# Designing an antibody Fv against a TNase-like protein

The target is a TNase-like domain-containing protein from Bacteria candidate phyla.

Target sequence: MSPFIVSAVSEVDAFRVMYGWKMGSRSGAFIRLANYHGPRKGNPGYEKAVKMLTALVLGKRIHVGKVVKVKGKDLVAEIFVNGRNLNEYLN

Starting Fv, with heavy chain (HC) and light chain (LC) each numbered sequentially: VH: QVQLLESGGKLVKPGGSLRLSCAASGFTFDDYAMIWIRQAPGKGLEWISYINYSGSITIYADSLMGRFTISRDNAKNSLYLQMNSLRTEDTAVYYCARSLGGGGGLITAEDLGGHWGQGTLVTVSS VL: DIVMTQSPLSLPVTPGEPASISCRSSQSLLYNNRFNLLEWYLQKPGQSPQLLIYLASNRASGVPDRFSGSGSGTDFTLKISRVEAEDAGVYYCMQARTDTDTFGGGTKVEIK

Predicted complex (target, then binder):
Amino acid sequence: MSPFIVSAVSEVDAFRVMYGWKMGSRSGAFIRLANYHGPRKGNPGYEKAVKMLTALVLGKRIHVGKVVKVKGKDLVAEIFVNGRNLNEYLN
Amino acid sequence: QVQLLESGGKLVKPGGSLRLSCAASGFTFDDYAMIWIRQAPGKGLEWISYINYSGSITIYADSLMGRFTISRDNAKNSLYLQMNSLRTEDTAVYYCARSLGGGGGLITAEDLGGHWGQGTLVTVSS
Amino acid sequence: DIVMTQSPLSLPVTPGEPASISCRSSQSLLYNNRFNLLEWYLQKPGQSPQLLIYLASNRASGVPDRFSGSGSGTDFTLKISRVEAEDAGVYYCMQARTDTDTFGGGTKVEIK
Repeated sequence: MSPFIVSAVSEVDAFRVMYGWKMGSRSGAFIRLANYHGPRKGNPGYEKAVKMLTALVLGKRIHVGKVVKVKGKDLVAEIFVNGRNLNEYLN
Repeated sequence: QVQLLESGGKLVKPGGSLRLSCAASGFTFDDYAMIWIRQAPGKGLEWISYINYSGSITIYADSLMGRFTISRDNAKNSLYLQMNSLRTEDTAVYYCARSLGGGGGLITAEDLGGHWGQGTLVTVSS
Repeated sequence: DIVMTQSPLSLPVTPGEPASISCRSSQSLLYNNRFNLLEWYLQKPGQSPQLLIYLASNRASGVPDRFSGSGSGTDFTLKISRVEAEDAGVYYCMQARTDTDTFGGGTKVEIK
């Protein structure tokens, strides 16, 4: 399942991976960061948070840790970049 | 492909008013915040105003002293700048730019700096 | 507003040589003790500005690796390791730390 290459950021806590993800019979293109509370859409703070997530993950290899759930087409999980939990950079 | 086209720039006298328009195409306009930036002839860039995707939040540079109003009409894919009490120091090329998406679009590094129009010249002179 | 001061104002450079542009802010641009909210733009002659660097050190898509950004807090540097003819233009830093973005005054890079 890991590693994945991030091809786009979609929200302050969500991104698309280049070839998607599969887990058993489930699959999707988007991964969502577990346990993160980002700024509300429409505020300039949201745009800053999207820039920060983009700098951390876009075009980079990420590793999926503990999968919390599959919500629709989103894989909700702990995410690691360069051996560190992504939440350590964002919270 | 993203296109932004400013219009409405012309010669006006000090104290006058002018409304600039920016027509957007090639993207879902109401997913994106928009900004106005200006550049006086031979001078640097000056950020002047921001409006979020829905129009519910607007922000202005302090130097404008409340004389300008940013607005948008998402049904018409259009951004506006109403300029009042114009002064000679407002002479500039005015650019509209698409800021970062916050409404639902995918974001790549190319999107972070926005997309800029070609500008429209406003000249304030007696 | 945060004041952004660039130096030099003009920078003639021989092709193939390095260039360095300084940007200083009147207040720290550091956010969450981690991210410096500073961008670099290039305006080539007759063109609209284009993003080169975001968050002080991250290259935008399509920007050659000869461009690098560094610095933290109030002091930032843009370096071009080997200047090419197409690098001519005016370089601007911009702070995004507050909701009222501000640009530096610009540095004109001329290729000689």

Every structure here is a computed model, and every statement about binding is a prediction drawn from such models, not a measurement.

## CDR-L1 and the heavy-chain loops

What happens when LC F35R puts a charge into CDR-L1? The variant is predicted to bind far worse than the baseline, which for now is the starting design. LC F35 rests against target M52 and L56, two nonpolar helix residues, whereas the arginine variant cannot be placed with confidence. A charged group is probably a poor partner for this greasy patch.

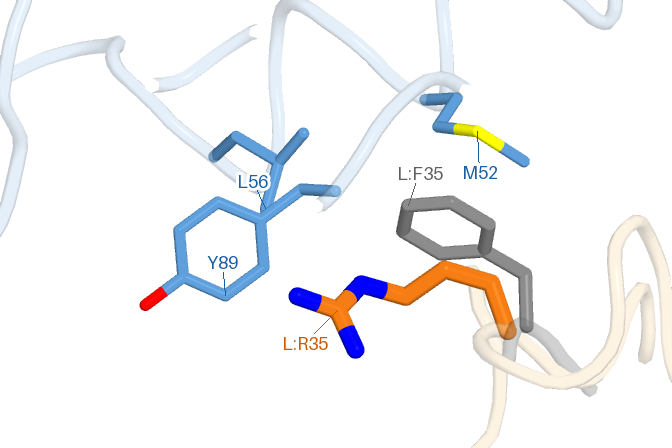
LC F35R beside target M52, L56 and Y89, with the old side chain in gray, the new one in orange and target residues in blue. Each close-up shows one of several predicted models, with close polar atoms joined by dashes; the description keeps to bonds found in a majority of the models.

How does CDR-H3 respond to HC G102H/L112W? Predicted binding weakens sharply. In the baseline, HC G102 grazes target K41 and Y46, and HC L112 lies against target T54. The variant has no reliable bound model. Both mutations add bulk and might crowd the loop, but their effects cannot be separated.

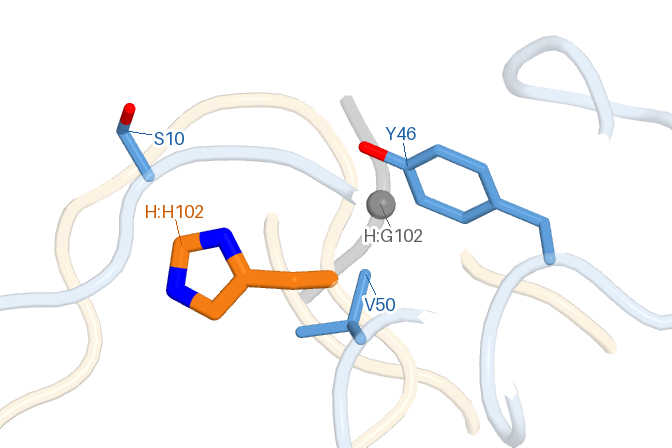
HC G102H with target S10, Y46 and V50.

What about HC I57F/G102L, spanning CDR-H2 and CDR-H3? This pair is predicted to bind worse. HC F57 leans on target P44, where the isoleucine met N43, and HC L102 settles against target Y46 and E47. The LC T98 backbone also gains a hydrogen bond to target K48. These contacts do not explain the decline, though giving up a flexible glycine may carry a cost.

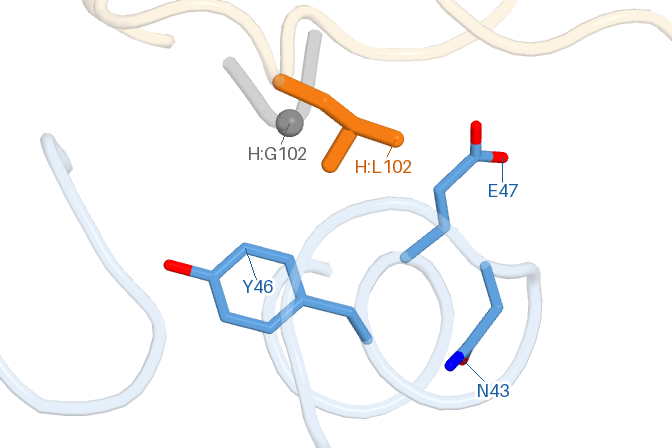
HC G102L with target N43, Y46 and E47.

How does the small, nonpolar substitution LC F35V fare? It is predicted to weaken binding. The phenylalanine's contacts with target M52 and L56 give way to an uncertain binding geometry. Valine is hydrophobic but short, so this patch seems to need reach as well as nonpolar character.

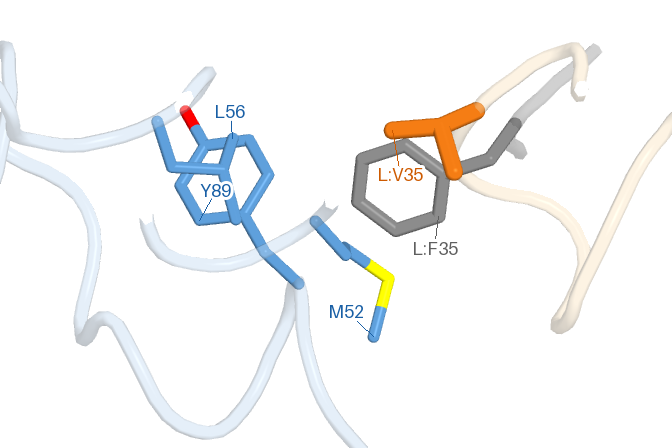
LC F35V with target M52, L56 and Y89.

## CDR-H3 and its neighbours

What does an aromatic ring do in HC L100F? The variant is predicted to bind better and becomes the baseline. The CDR-H3 leucine touched target E47, V50 and K51, while the phenylalanine in this model concentrates on K51, whose long hydrocarbon stem can suit a flat ring.

The surroundings shift too. HC D31 gains a salt bridge to target K41, HC A33 meets target E47, and HC I57 replaces HC Y50 against target P44. Hydrogen bonds from HC S99 to target E47 and from the LC R97 backbone to target K48 disappear. The benefit may therefore come from the interface resettling as well as from the ring itself.

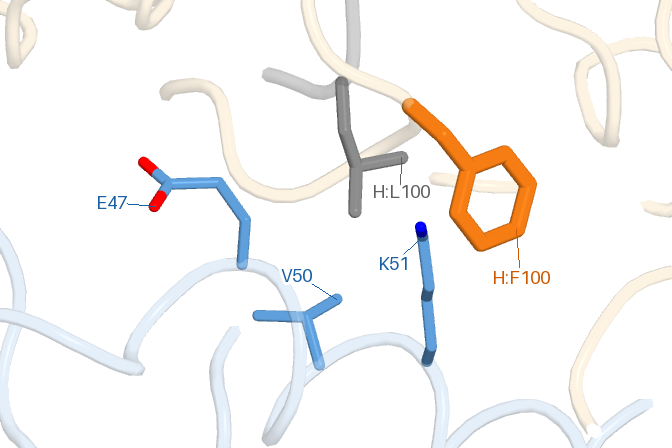
HC L100F with target E47, V50 and K51.

What follows from HC N52R/L112F? The prediction is for much worse binding, with no dependable arrangement of the complex. In CDR-H2, HC N52 had nestled against target G42 and hydrogen-bonded to its backbone, while HC L112 only brushed target T54 and L58. Arginine may be too long to reproduce that close hydrogen bond, but the phenylalanine could also be responsible.

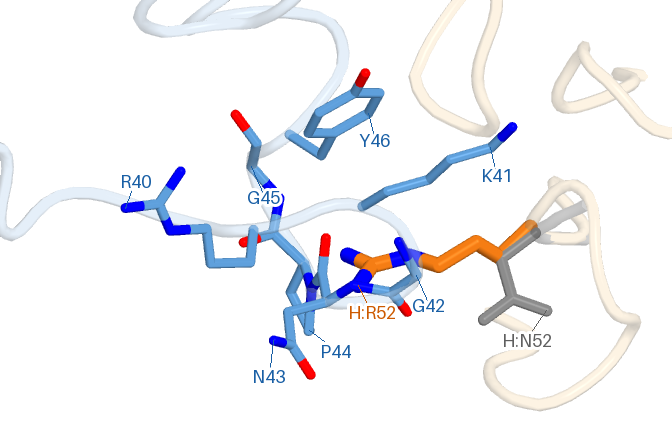
HC N52R, laid onto the earlier design's pose, near the target stretch from R40 to Y46.

Does HC E110L, which removes a charge from CDR-H3, make a difference? It does: binding is predicted to weaken. Neither side chain keeps a consistent contact with the target, so direct contacts offer no explanation. The glutamate may influence the loop's shape or its exposure to water.

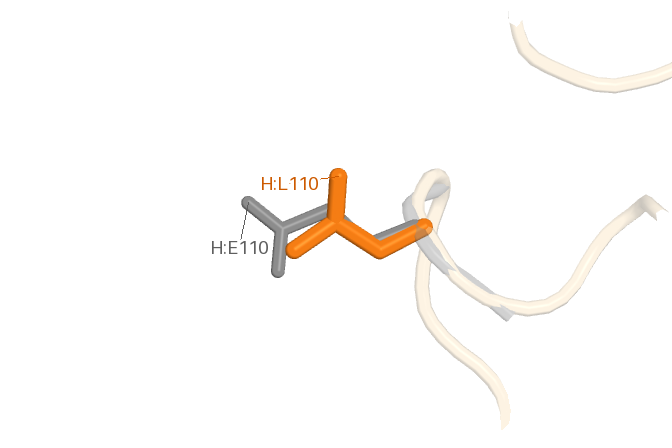
HC E110L, with no target residue close enough to be drawn.

## The helical patch and the strand at V9

How does a different ring behave in LC F35H? This variant is predicted to bind far worse. In the current baseline, LC F35 touches target Y89 as well as M52 and L56, but with histidine the Fv finds no convincing placement. Histidine is smaller and more polar than phenylalanine. Taken with arginine and valine, it suggests that the site favors a side chain that is both large and nonpolar.

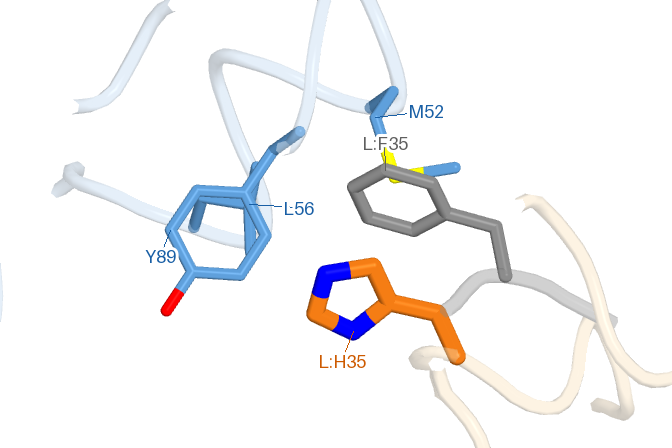
LC F35H with target M52, L56 and Y89.

Can the target distinguish the isomers in HC I107L? Apparently so, since the leucine is predicted to bind worse. Both versions of this CDR-H3 residue lie against target V9 and form a backbone-to-backbone hydrogen bond with it, so the contacts leave the difference unexplained. Isoleucine branches nearer the backbone, which may favor the extended shape needed to pair with a strand.

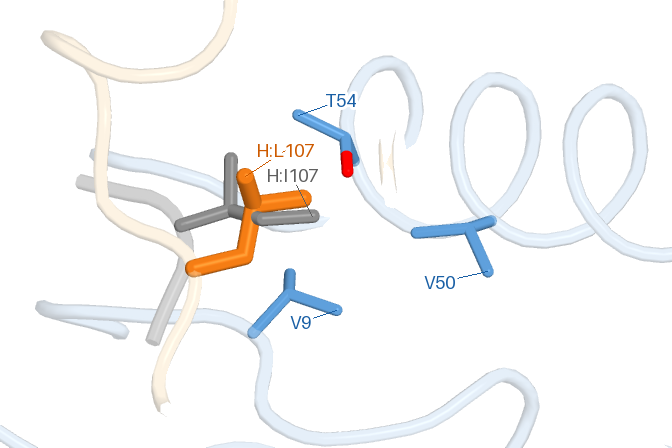
HC I107L with target V9, V50 and T54.

What is the effect of removing a CDR-L1 side chain with LC Y31G? The mutation is predicted to weaken binding. The tyrosine covered target M52, while the glycine makes no lasting contact. LC N33 takes up contact with M52, but LC N32 loses its hydrogen bond to the target N91 backbone and LC R34 leaves target Y89. The ring probably both covers the methionine and helps position the loop.

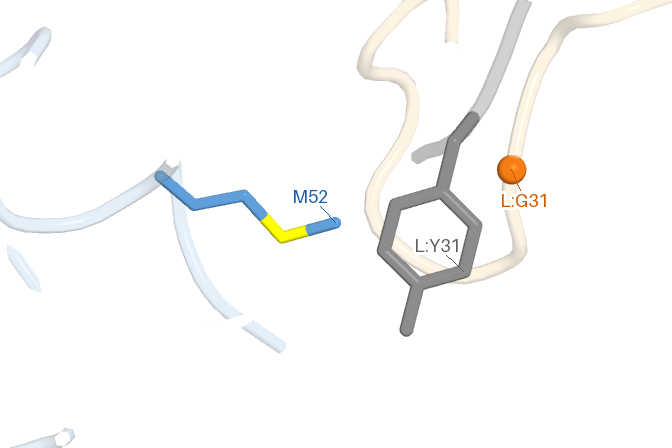
LC Y31G with target M52.

## CDR-L3 and the target's lysines

What comes of adding an acid to CDR-L3 through LC A96E? Predicted binding strengthens, and the mutation is carried forward. The alanine offered a backbone hydrogen bond to target K48. Glutamate keeps that bond, lies along target K48 and K51, and forms a salt bridge with K51. A negative side chain reaching these positive neighbours is a plausible source of the gain.

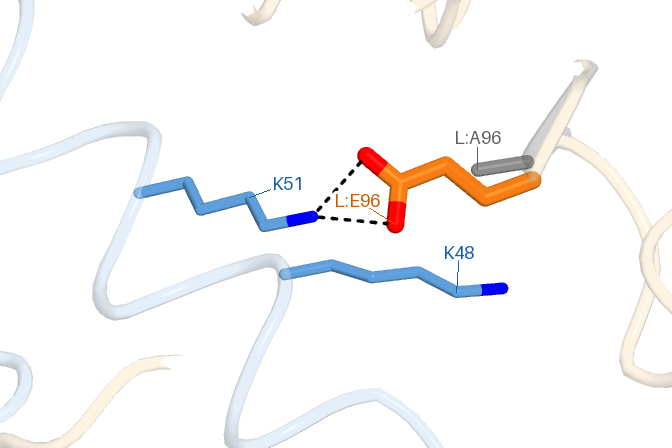
LC A96E with target K48 and K51.

## CDR-H1 and the length of CDR-H3

Where does HC D30Y/L112M leave the design? It is predicted to bind better, so both mutations join the baseline. In CDR-H1, HC D30 had no stable target contact, and the tyrosine only skims target K41. HC M112 touches target T54 and L58 as lightly as the leucine did.

Elsewhere, the HC G103 backbone gains a hydrogen bond to target Y46, and HC I107 reaches target V50. HC A33 leaves target E47, and LC N32 and F35 lose their contacts with target Y89. CDR-H3 may be seated more favorably, but neither mutation can be credited alone.

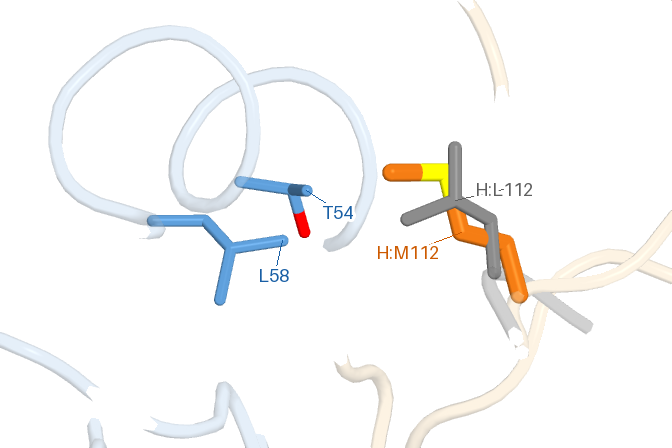
HC L112M with target T54 and L58.

What if HC I107P places a proline beside the target strand? Binding is predicted to become far weaker. Proline still touches target V9, but loses the backbone hydrogen bond to it and the contact with V50. The HC G103 backbone also lets go of target S10 and K41, and HC F100 leaves target T54. New interactions, from HC D31 to target K41 and from LC N32 to the target Y89 backbone, do not compensate. Proline has no backbone NH and restricts the chain, so it probably disrupts a pairing that leucine preserved.

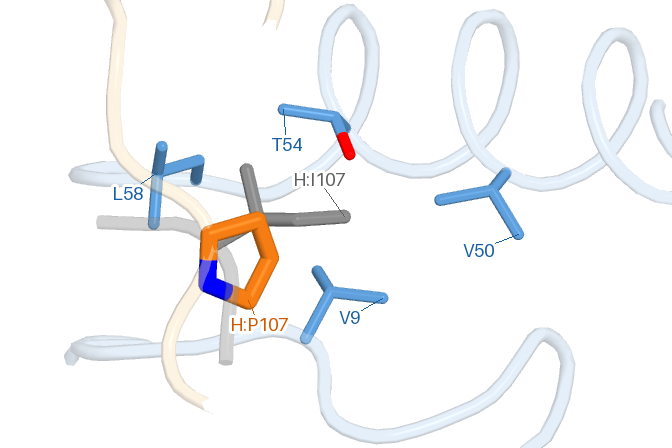
HC I107P with target V9, V50, T54 and L58.

How do the CDR-H3 mutations HC F100H/G104T play out together? The variant is predicted to bind much worse. Histidine retains only target K51 of the V50, K51 and T54 surface that phenylalanine covers in this baseline. HC G104 sat lightly by target S10 and E11, whereas threonine grazes K41. Between them, HC G103 loses its backbone hydrogen bonds to target S10, K41 and Y46.

Contacts appear between HC A33 and target E47, HC M112 and target T54, and LC F35 and target Y89, without making up the loss. The more polar ring, the stiffer loop or both could be at fault.

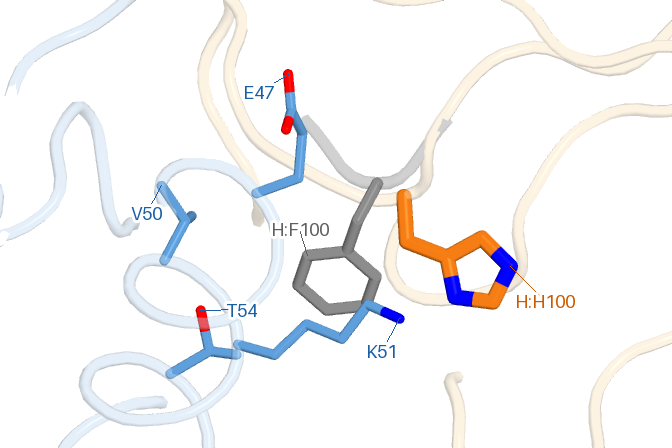
HC F100H with target E47, V50, K51 and T54.

What does the added methyl group of HC G105A do? Predicted binding is essentially unchanged, and the baseline keeps glycine. Either residue makes only a glancing contact with target V9. LC R34 gains a hydrogen bond to the target E88 backbone, while contacts from HC I59 to target P44, HC F100 to target V50 and HC G103 to target K41 lapse. This spot in CDR-H3 seems to tolerate a small side chain.

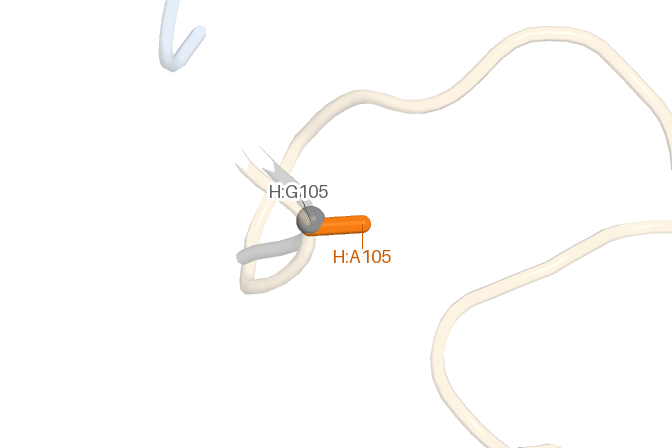
HC G105A, with no target residue near enough to be shown.

## The whole interface

The best design overall carries HC D30Y/L100F/L112M and LC A96E. It is predicted to bind far better than the starting Fv, and its interface is modelled with confidence.

Final sequence: VH: QVQLLESGGKLVKPGGSLRLSCAASGFTFYDYAMIWIRQAPGKGLEWISYINYSGSITIYADSLMGRFTISRDNAKNSLYLQMNSLRTEDTAVYYCARSFGGGGGLITAEDMGGHWGQGTLVTVSS VL: DIVMTQSPLSLPVTPGEPASISCRSSQSLLYNNRFNLLEWYLQKPGQSPQLLIYLASNRASGVPDRFSGSGSGTDFTLKISRVEAEDAGVYYCMQERTDTDTFGGGTKVEIK

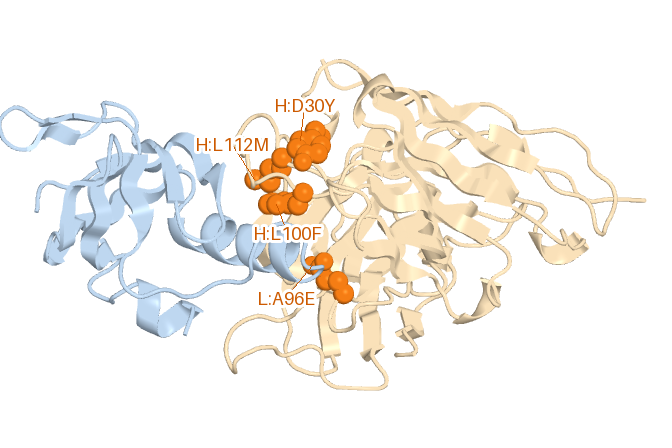
The final complex, with the target in pale blue, the binder in pale orange and side chains that differ from the start as orange spheres.

Along the target's helix, the predictions favor aromatic cover: LC F35 on M52 and L56, LC Y31 on M52, and HC F100 across V50, K51 and T54. They also favor acids facing the lysines, with LC E39 and E96 pairing with target K51 and LC D99 with target K48.

At the target's strand, the models favor isoleucine at HC 107, with a backbone able to pair with V9, and retain HC L106 against A8, S10 and F30. Glycines at HC 102 to 104 may help the HC G103 backbone reach target S10, E11, K41 and Y46. In CDR-H2, the best model keeps HC N52 hydrogen-bonded to target G42 and HC Y50 to target E47.

The predictions argue against small, polar or charged replacements for LC F35, glycine at LC 31, leucine or proline at HC 107, and leucine at HC 110. Larger residues at HC 52, 102 and 104 and aromatic rings at HC 112 also call for caution, although they were tried only alongside other mutations.